# A nanobody against 8-oxo-dGTP diphosphatase

The target was 8-oxo-dGTP diphosphatase from Spirochaetales.

Target sequence: MKDAIQNVAAGIFIKDRQVLIAQRNRTTRNPAFRGLWEFPGGKQEEGETILQCLEREIMEEFAVRCRADKILIESPYAYDFGAINLVGISGELLDENLTLTVHDAYRWVRIEDLPNYAFPPADLPLIEHIKNLR

Starting nanobody, numbered sequentially along the chain: QVQLVESGGGLVQAGGSLRLSCTASGYTLSGAIVAWYRQAPGKERELVAAIFVLGRTLYADSVKGRFTISRDNTKNTVSLQMDSLKPEDTAVYYCNARSIGPGYSVTKNFWGQGTQVTVSS

The two are predicted to dock like this:
Amino acid sequence: MKDAIQNVAAGIFIKDRQVLIAQRNRTTRNPAFRGLWEFPGGKQEEGETILQCLEREIMEEFAVRCRADKILIESPYAYDFGAINLVGISGELLDENLTLTVHDAYRWVRIEDLPNYAFPPADLPLIEHIKNLR
Amino acid sequence: QVQLVESGGGLVQAGGSLRLSCTASGYTLSGAIVAWYRQAPGKERELVAAIFVLGRTLYADSVKGRFTISRDNTKNTVSLQMDSLKPEDTAVYYCNARSIGPGYSVTKNFWGQGTQVTVSS
Repeated sequence: MKDAIQNVAAGIFIKDRQVLIAQRNRTTRNPAFRGLWEFPGGKQEEGETILQCLEREIMEEFAVRCRADKILIESPYAYDFGAINLVGISGELLDENLTLTVHDAYRWVRIEDLPNYAFPPADLPLIEHIKNLR
Repeated sequence: QVQLVESGGGLVQAGGSLRLSCTASGYTLSGAIVAWYRQAPGKERELVAAIFVLGRTLYADSVKGRFTISRDNTKNTVSLQMDSLKPEDTAVYYCNARSIGPGYSVTKNFWGQGTQVTVSS
């Protein structure tokens, strides 16, 4: 039997009260998602934990290593045939020199400035959680 | 050896209630997403309800307001309270667990053998 729930890792990397966000490719097929910002990550594959997934995705997307620390929040989202579970994961980048492979841009932004950026609806609970970190 | 065991199925009249339980042996459910699926004869399996590692829940539209999923980590058990049952709820119900938590080297995806729920009109 197949599991209808797809876990997606989302990296929450905070340094000096700033968080890393990345901009989706503007050639994205769905116009509603073009140019939206996101917390970087990707879909969990068979045989890995969600923390391992984040570490793999960051290497694939930015060509740097990271250490994934712990799950902070889950943001489940239902659709007609199944569900996605966006998992916010704290971590640390182990290199400062990011090379973009799939995103159009990245930025380190102050947490209070996150509302100035457009995010997909599934990311909004993660933003609220980050804003409540002290 | 990991085993998920469903219990609590049976025959019930329409409008009645049943409580399904899923208990794990050889595996700790507290770090897992646990979901109930169901499959009626001649139909595709469908997601019914899920409880996520940090306690958020998700329900199929067809069961919202009637079914409640809950977790008891002290008993390593996830339950599905099914109220206001209808004949269309008749199916084999399966428990599924998938780990996403830290501390393990790989994600594991486990299925129970299923328990029959039959709702008579």

Every structure and outcome here came from a computer model's reading of the interface, not from a laboratory measurement.

## CDR residues around the target's Asp3 and Ile5

Round 1 tried Ala35Phe in CDR1, and predicted binding was greatly reduced. Alanine had only grazed the target's Ile5, and with phenylalanine the model found no reliable arrangement. There was probably no room for a ring.

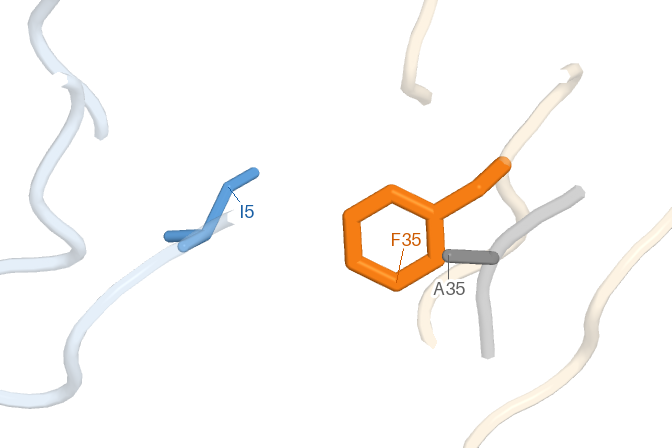
Ala35Phe beside target Ile5, with the old side chain gray, the new one orange and target residues blue. Throughout, dashed lines are the polar contacts of just the one model drawn; some don't hold up in repeat predictions, and the text doesn't count them.

In round 2, Asn96His in CDR3 made binding far less likely, by the model. Asparagine had lightly touched the target's Asp3. The variant had no dependable placement, so crowding by histidine's ring was only a guess.

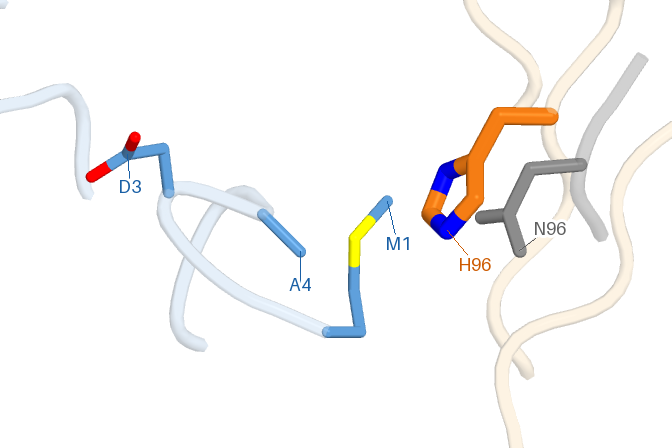
Asn96His near target Met1, Asp3 and Ala4.

Round 3 combined Ile33Arg, Phe52Lys, Ser105Gly and Thr107Pro, and predicted binding fell sharply. Phe52 in CDR2 had rested against the target's Ile5, Glu74, Pro76 and Asn85, while the other three made little contact. No credible complex emerged, and no single substitution could be blamed.

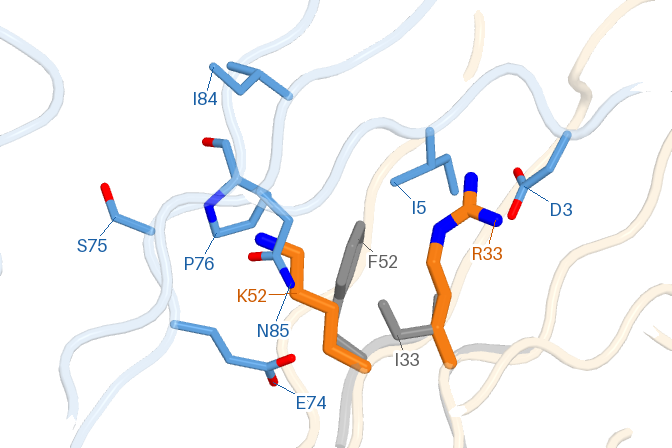
Phe52Lys and Ile33Arg, overlaid on the earlier pose, near target Ile5, Glu74, Pro76 and Asn85.

Round 4 made Phe52Leu alone, which also greatly reduced predicted binding. Leucine kept the position hydrophobic, yet the model could not place the nanobody with confidence. The broad aromatic face seemed necessary to cover this patch.

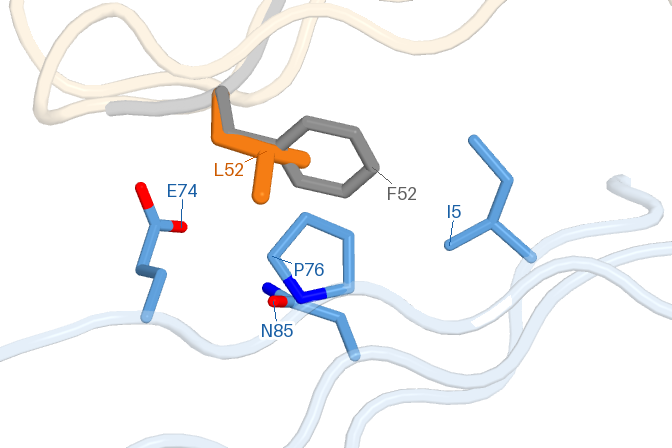
Phe52Leu, overlaid on the earlier pose, among target Ile5, Glu74, Pro76 and Asn85.

With Leu54Thr, Arg98Met, Gly101Ala and Ser105Phe in round 5, the nanobody was much less likely to bind, by the model. Leu54 had lain against the target's Ile73, Arg98 had formed a salt bridge with its Asp3, and the other two were peripheral. No convincing complex remained to show which change mattered, and the starting sequence stayed the working design.

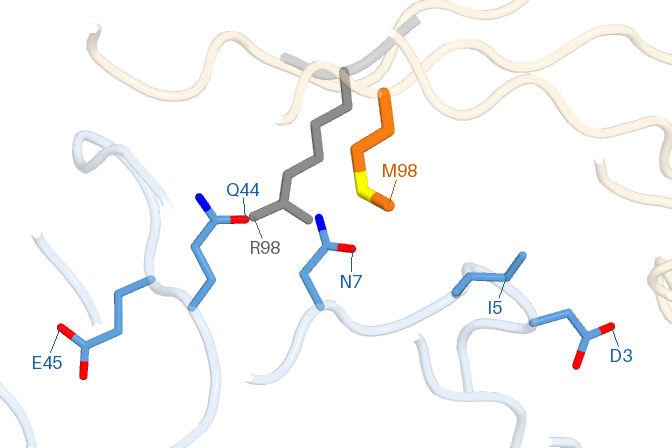
Arg98Met near target Asp3, Ile5 and Asn7.

## CDR2 along the target's Glu74 strand

Round 6 introduced Val53Leu, and predicted binding improved. Both residues hydrogen-bonded through their backbone to the target's Glu74, while a few framework contacts with its Met1 and Lys2 disappeared. The longer side chain may have fitted better, though the contacts did not explain the gain. Leu53 entered the working design.

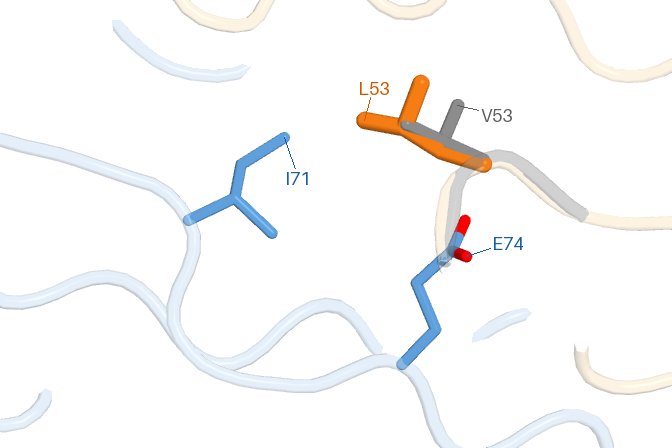
Val53Leu beside target Ile71 and Glu74.

Round 7 paired Leu58Met with Gly101Arg, and predicted binding dropped steeply. Leu58 had touched the target's Pro76, whereas Gly101 in CDR3 had no consistent partner. The variant could not be positioned reliably, and either flexible methionine or the loss of glycine's backbone freedom could have been responsible.

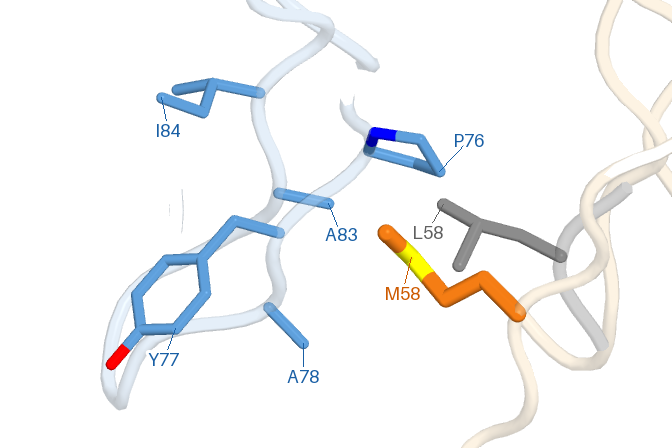
Leu58Met near target Pro76, Tyr77 and Ala78.

Leu58Val, in round 8, made binding more likely, by the model. Valine reached the target's Tyr77 and Ala78 as well as Pro76. The nanobody's framework Leu47 gained contacts with target Phe81, Gly82 and Ala83, although its Arg56 lost a hydrogen bond to the Glu74 backbone. The shorter side chain perhaps let this edge settle closer, and it was carried forward.

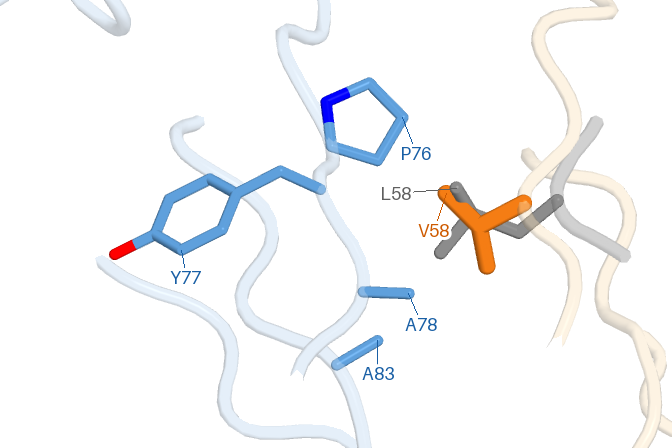
Leu58Val against target Pro76, Tyr77 and Ala78.

## CDR3 at the target's Gln44 loop, and CDR1

Round 9 brought in Ile100Leu, Pro102Thr, Val106Pro and Thr107Asn together, and predicted binding improved. Leu100 kept its predecessor's contact with the target's Asn7 and backbone bond with Ile50, traded Ile71 for Ile50 and Val87, and added a backbone hydrogen bond to Gln44. Thr102 gave up proline's contact with target Leu51, while Pro106 newly met Gly47 and Glu48.

Where threonine had only brushed the target's loop, Asn107 lay against Gln44 and hydrogen-bonded to the backbones of Glu45, Gly47 and Glu48. An amide suits such exposed backbone, but the credit belonged to the set, and all four joined the working design.

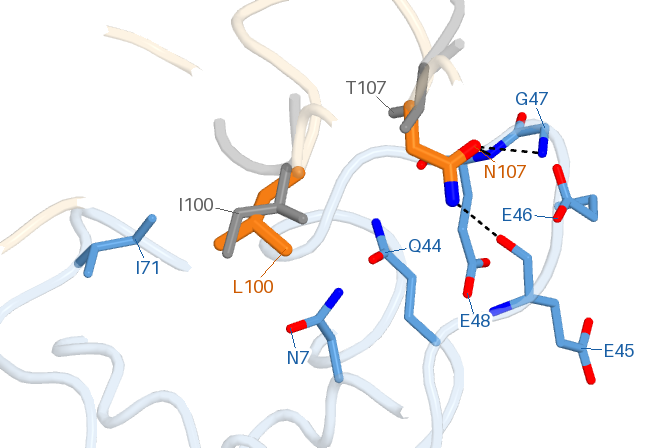
Ile100Leu and Thr107Asn near target Asn7, Ile71 and the loop from Gln44 to Glu48.

Round 10 tested Ile33Arg alone in CDR1, and predicted binding was severely reduced. Isoleucine had lightly touched the target's Ile5, Asn7, Glu74 and Asn85, and arginine gave no trustworthy complex. Despite the nearby acid, a long charged side chain probably did not fit.

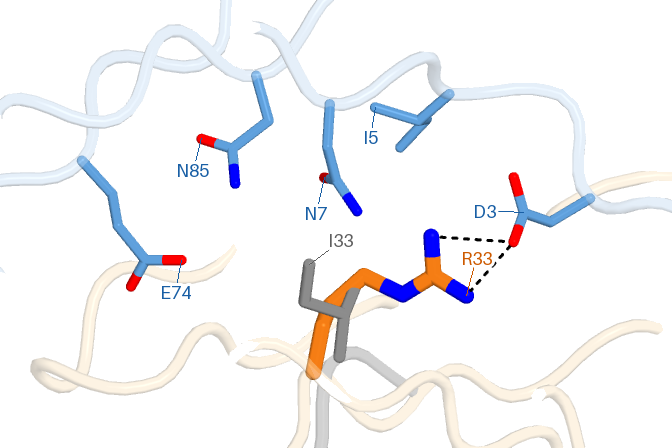
Ile33Arg near target Ile5, Asn7, Glu74 and Asn85.

## CDR2 beside the target's Pro76

Arg56Asn left predicted binding essentially unchanged in round 11. Both side chains rested on the target's Pro76, suggesting that the positive charge contributed little. The working design kept arginine.

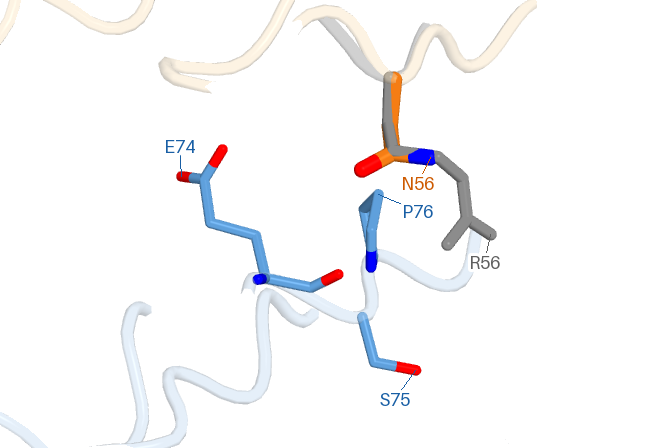
Arg56Asn beside target Glu74, Ser75 and Pro76.

Round 12 combined Arg56Asn with Val58Leu, and the nanobody became more likely to bind, by the model. Both positions still touched the target's Pro76, but position 58 lost Ala78 and the nanobody's Leu47 lost Gly82, so the contacts offered no explanation. Comparison with round 11 favored leucine when Asn56 was present. Since valine had won in round 8, the preference apparently depended on the surrounding sequence. Both substitutions were kept.

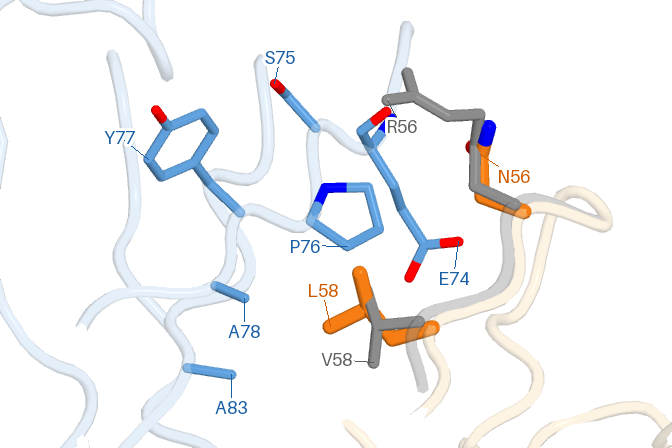
Val58Leu and Arg56Asn near target Glu74, Pro76 and Ala78.

## Position 53 and the CDR3 contacts

In round 13, Leu53Asp with Arg98Lys reduced predicted binding. Leu53 had by now been lying against the target's Glu74. Aspartate kept the backbone bond but brought a like charge close, and the nanobody's Phe52 also lost touch with Glu74. Lys98 retained arginine's hydrogen bond to the target's Ile5 backbone but not the Asp3 salt bridge. Either change could have hurt.

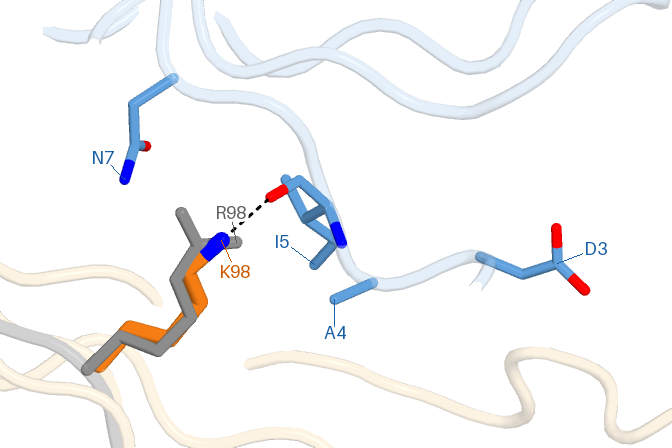
Arg98Lys near target Asp3, Ala4 and Ile5.

Round 14 tried Asn107Phe, and predicted binding suffered a large reduction. The ring touched the target's Gln44 and Glu46, and the backbone-to-backbone bond with Glu48 survived, but the other hydrogen bonds to Glu45, Gly47 and Glu48 vanished. Nonpolar contact seemed a poor replacement for the amide's network.

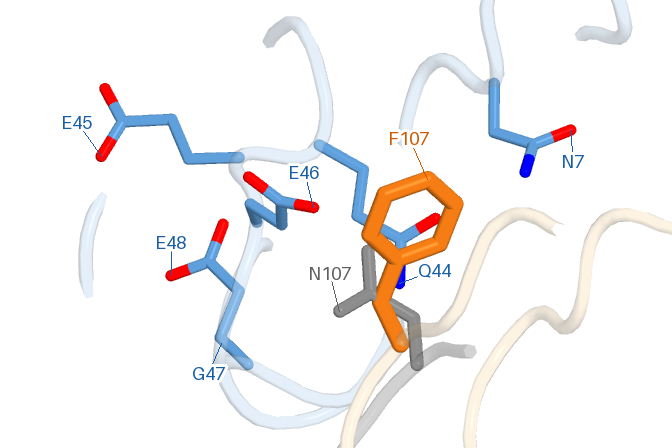
Asn107Phe against the target loop from Gln44 to Glu48.

Leu53Gln made binding less likely, by the model, in round 15. The backbone bond to the target's Glu74 persisted, but positions 52 and 53 stopped packing against that residue, and the nanobody's Leu58 left Pro76. Even an uncharged polar group apparently served less well than leucine.

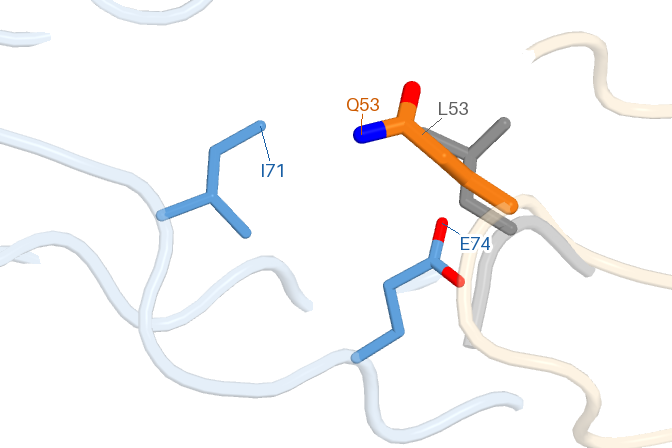
Leu53Gln beside target Ile71 and Glu74.

Round 16 made Arg98Ile, with predicted binding about the same. Arginine's salt bridge with the target's Asp3 and hydrogen bond to Ile5 gave way to nonpolar contact with Ile5, while the nanobody's Tyr37 gained a bond to the Asp3 backbone. The salt bridge therefore looked replaceable, though the working design retained Arg98.

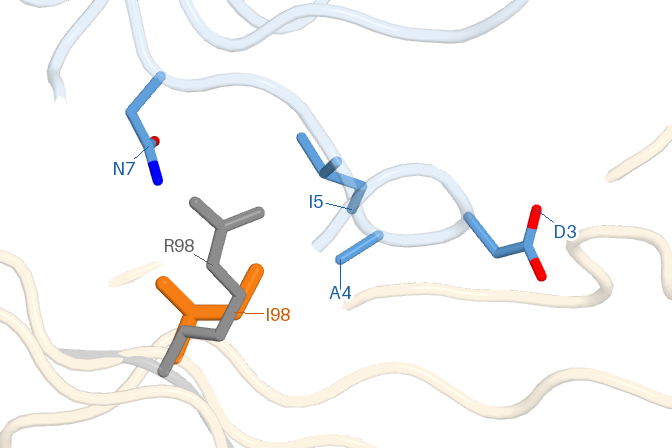
Arg98Ile near target Asp3, Ala4 and Ile5.

Round 17 tested Leu100Tyr, and predicted binding was greatly reduced. Tyrosine kept leucine's contacts, reached the target's Ile71 and Glu74, and hydrogen-bonded to Glu74 and Asn85. However, the nanobody's Leu53 lost its packing on Glu74, and its Asn107 lost one bond to Glu48. The ring may have displaced its neighbors, so a longer list of contacts did not mean a better fit.

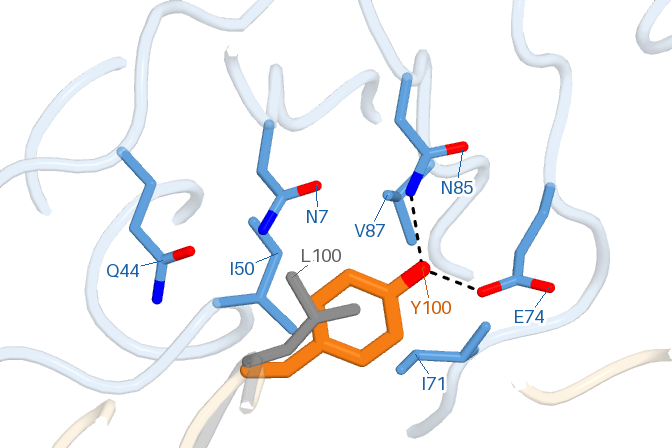
Leu100Tyr among target Asn7, Ile50, Ile71, Glu74, Asn85 and Val87.

## The whole interface

The best design came from round 12 and carried Val53Leu, Arg56Asn, Ile100Leu, Pro102Thr, Val106Pro and Thr107Asn. Its interface was confidently modelled, and its predicted binding was far better than at the start.

Final sequence: QVQLVESGGGLVQAGGSLRLSCTASGYTLSGAIVAWYRQAPGKERELVAAIFLLGNTLYADSVKGRFTISRDNTKNTVSLQMDSLKPEDTAVYYCNARSLGTGYSPNKNFWGQGTQVTVSS

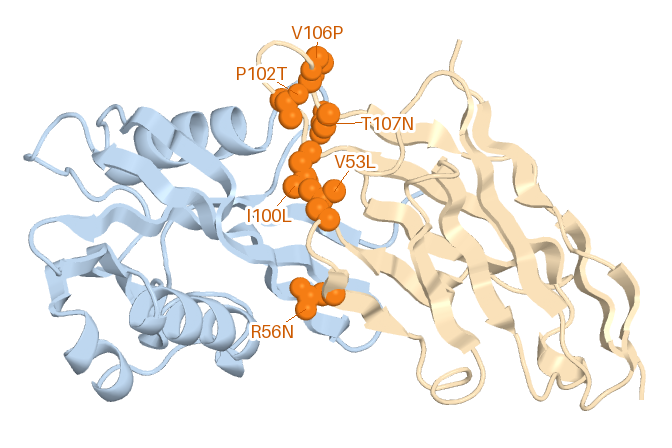
The final complex, with the target pale blue, the nanobody pale orange and side chains differing from the start as orange spheres.

Along the target's Glu74 strand, the predictions favored an aromatic Phe52, a nonpolar Leu53 and backbone hydrogen bonds from nanobody positions 53 and 54. Position 56 accepted arginine or asparagine, and position 58 took leucine or valine depending on context.

In CDR3, they favored a medium-sized aliphatic residue at 100, facing the target's Asn7, Ile50 and Val87, and an amide at 107 to bond with the loop backbone. Position 98 tolerated either arginine or isoleucine. Framework residues Tyr37, Arg45, Leu47, Tyr94 and Trp111 covered the target's first five residues but were never varied.

The predictions argued against larger side chains at the lightly touching nanobody positions 33, 35 and 96, against losing the ring at 52, against polar groups at 53, and against aromatic rings at 100 or 107.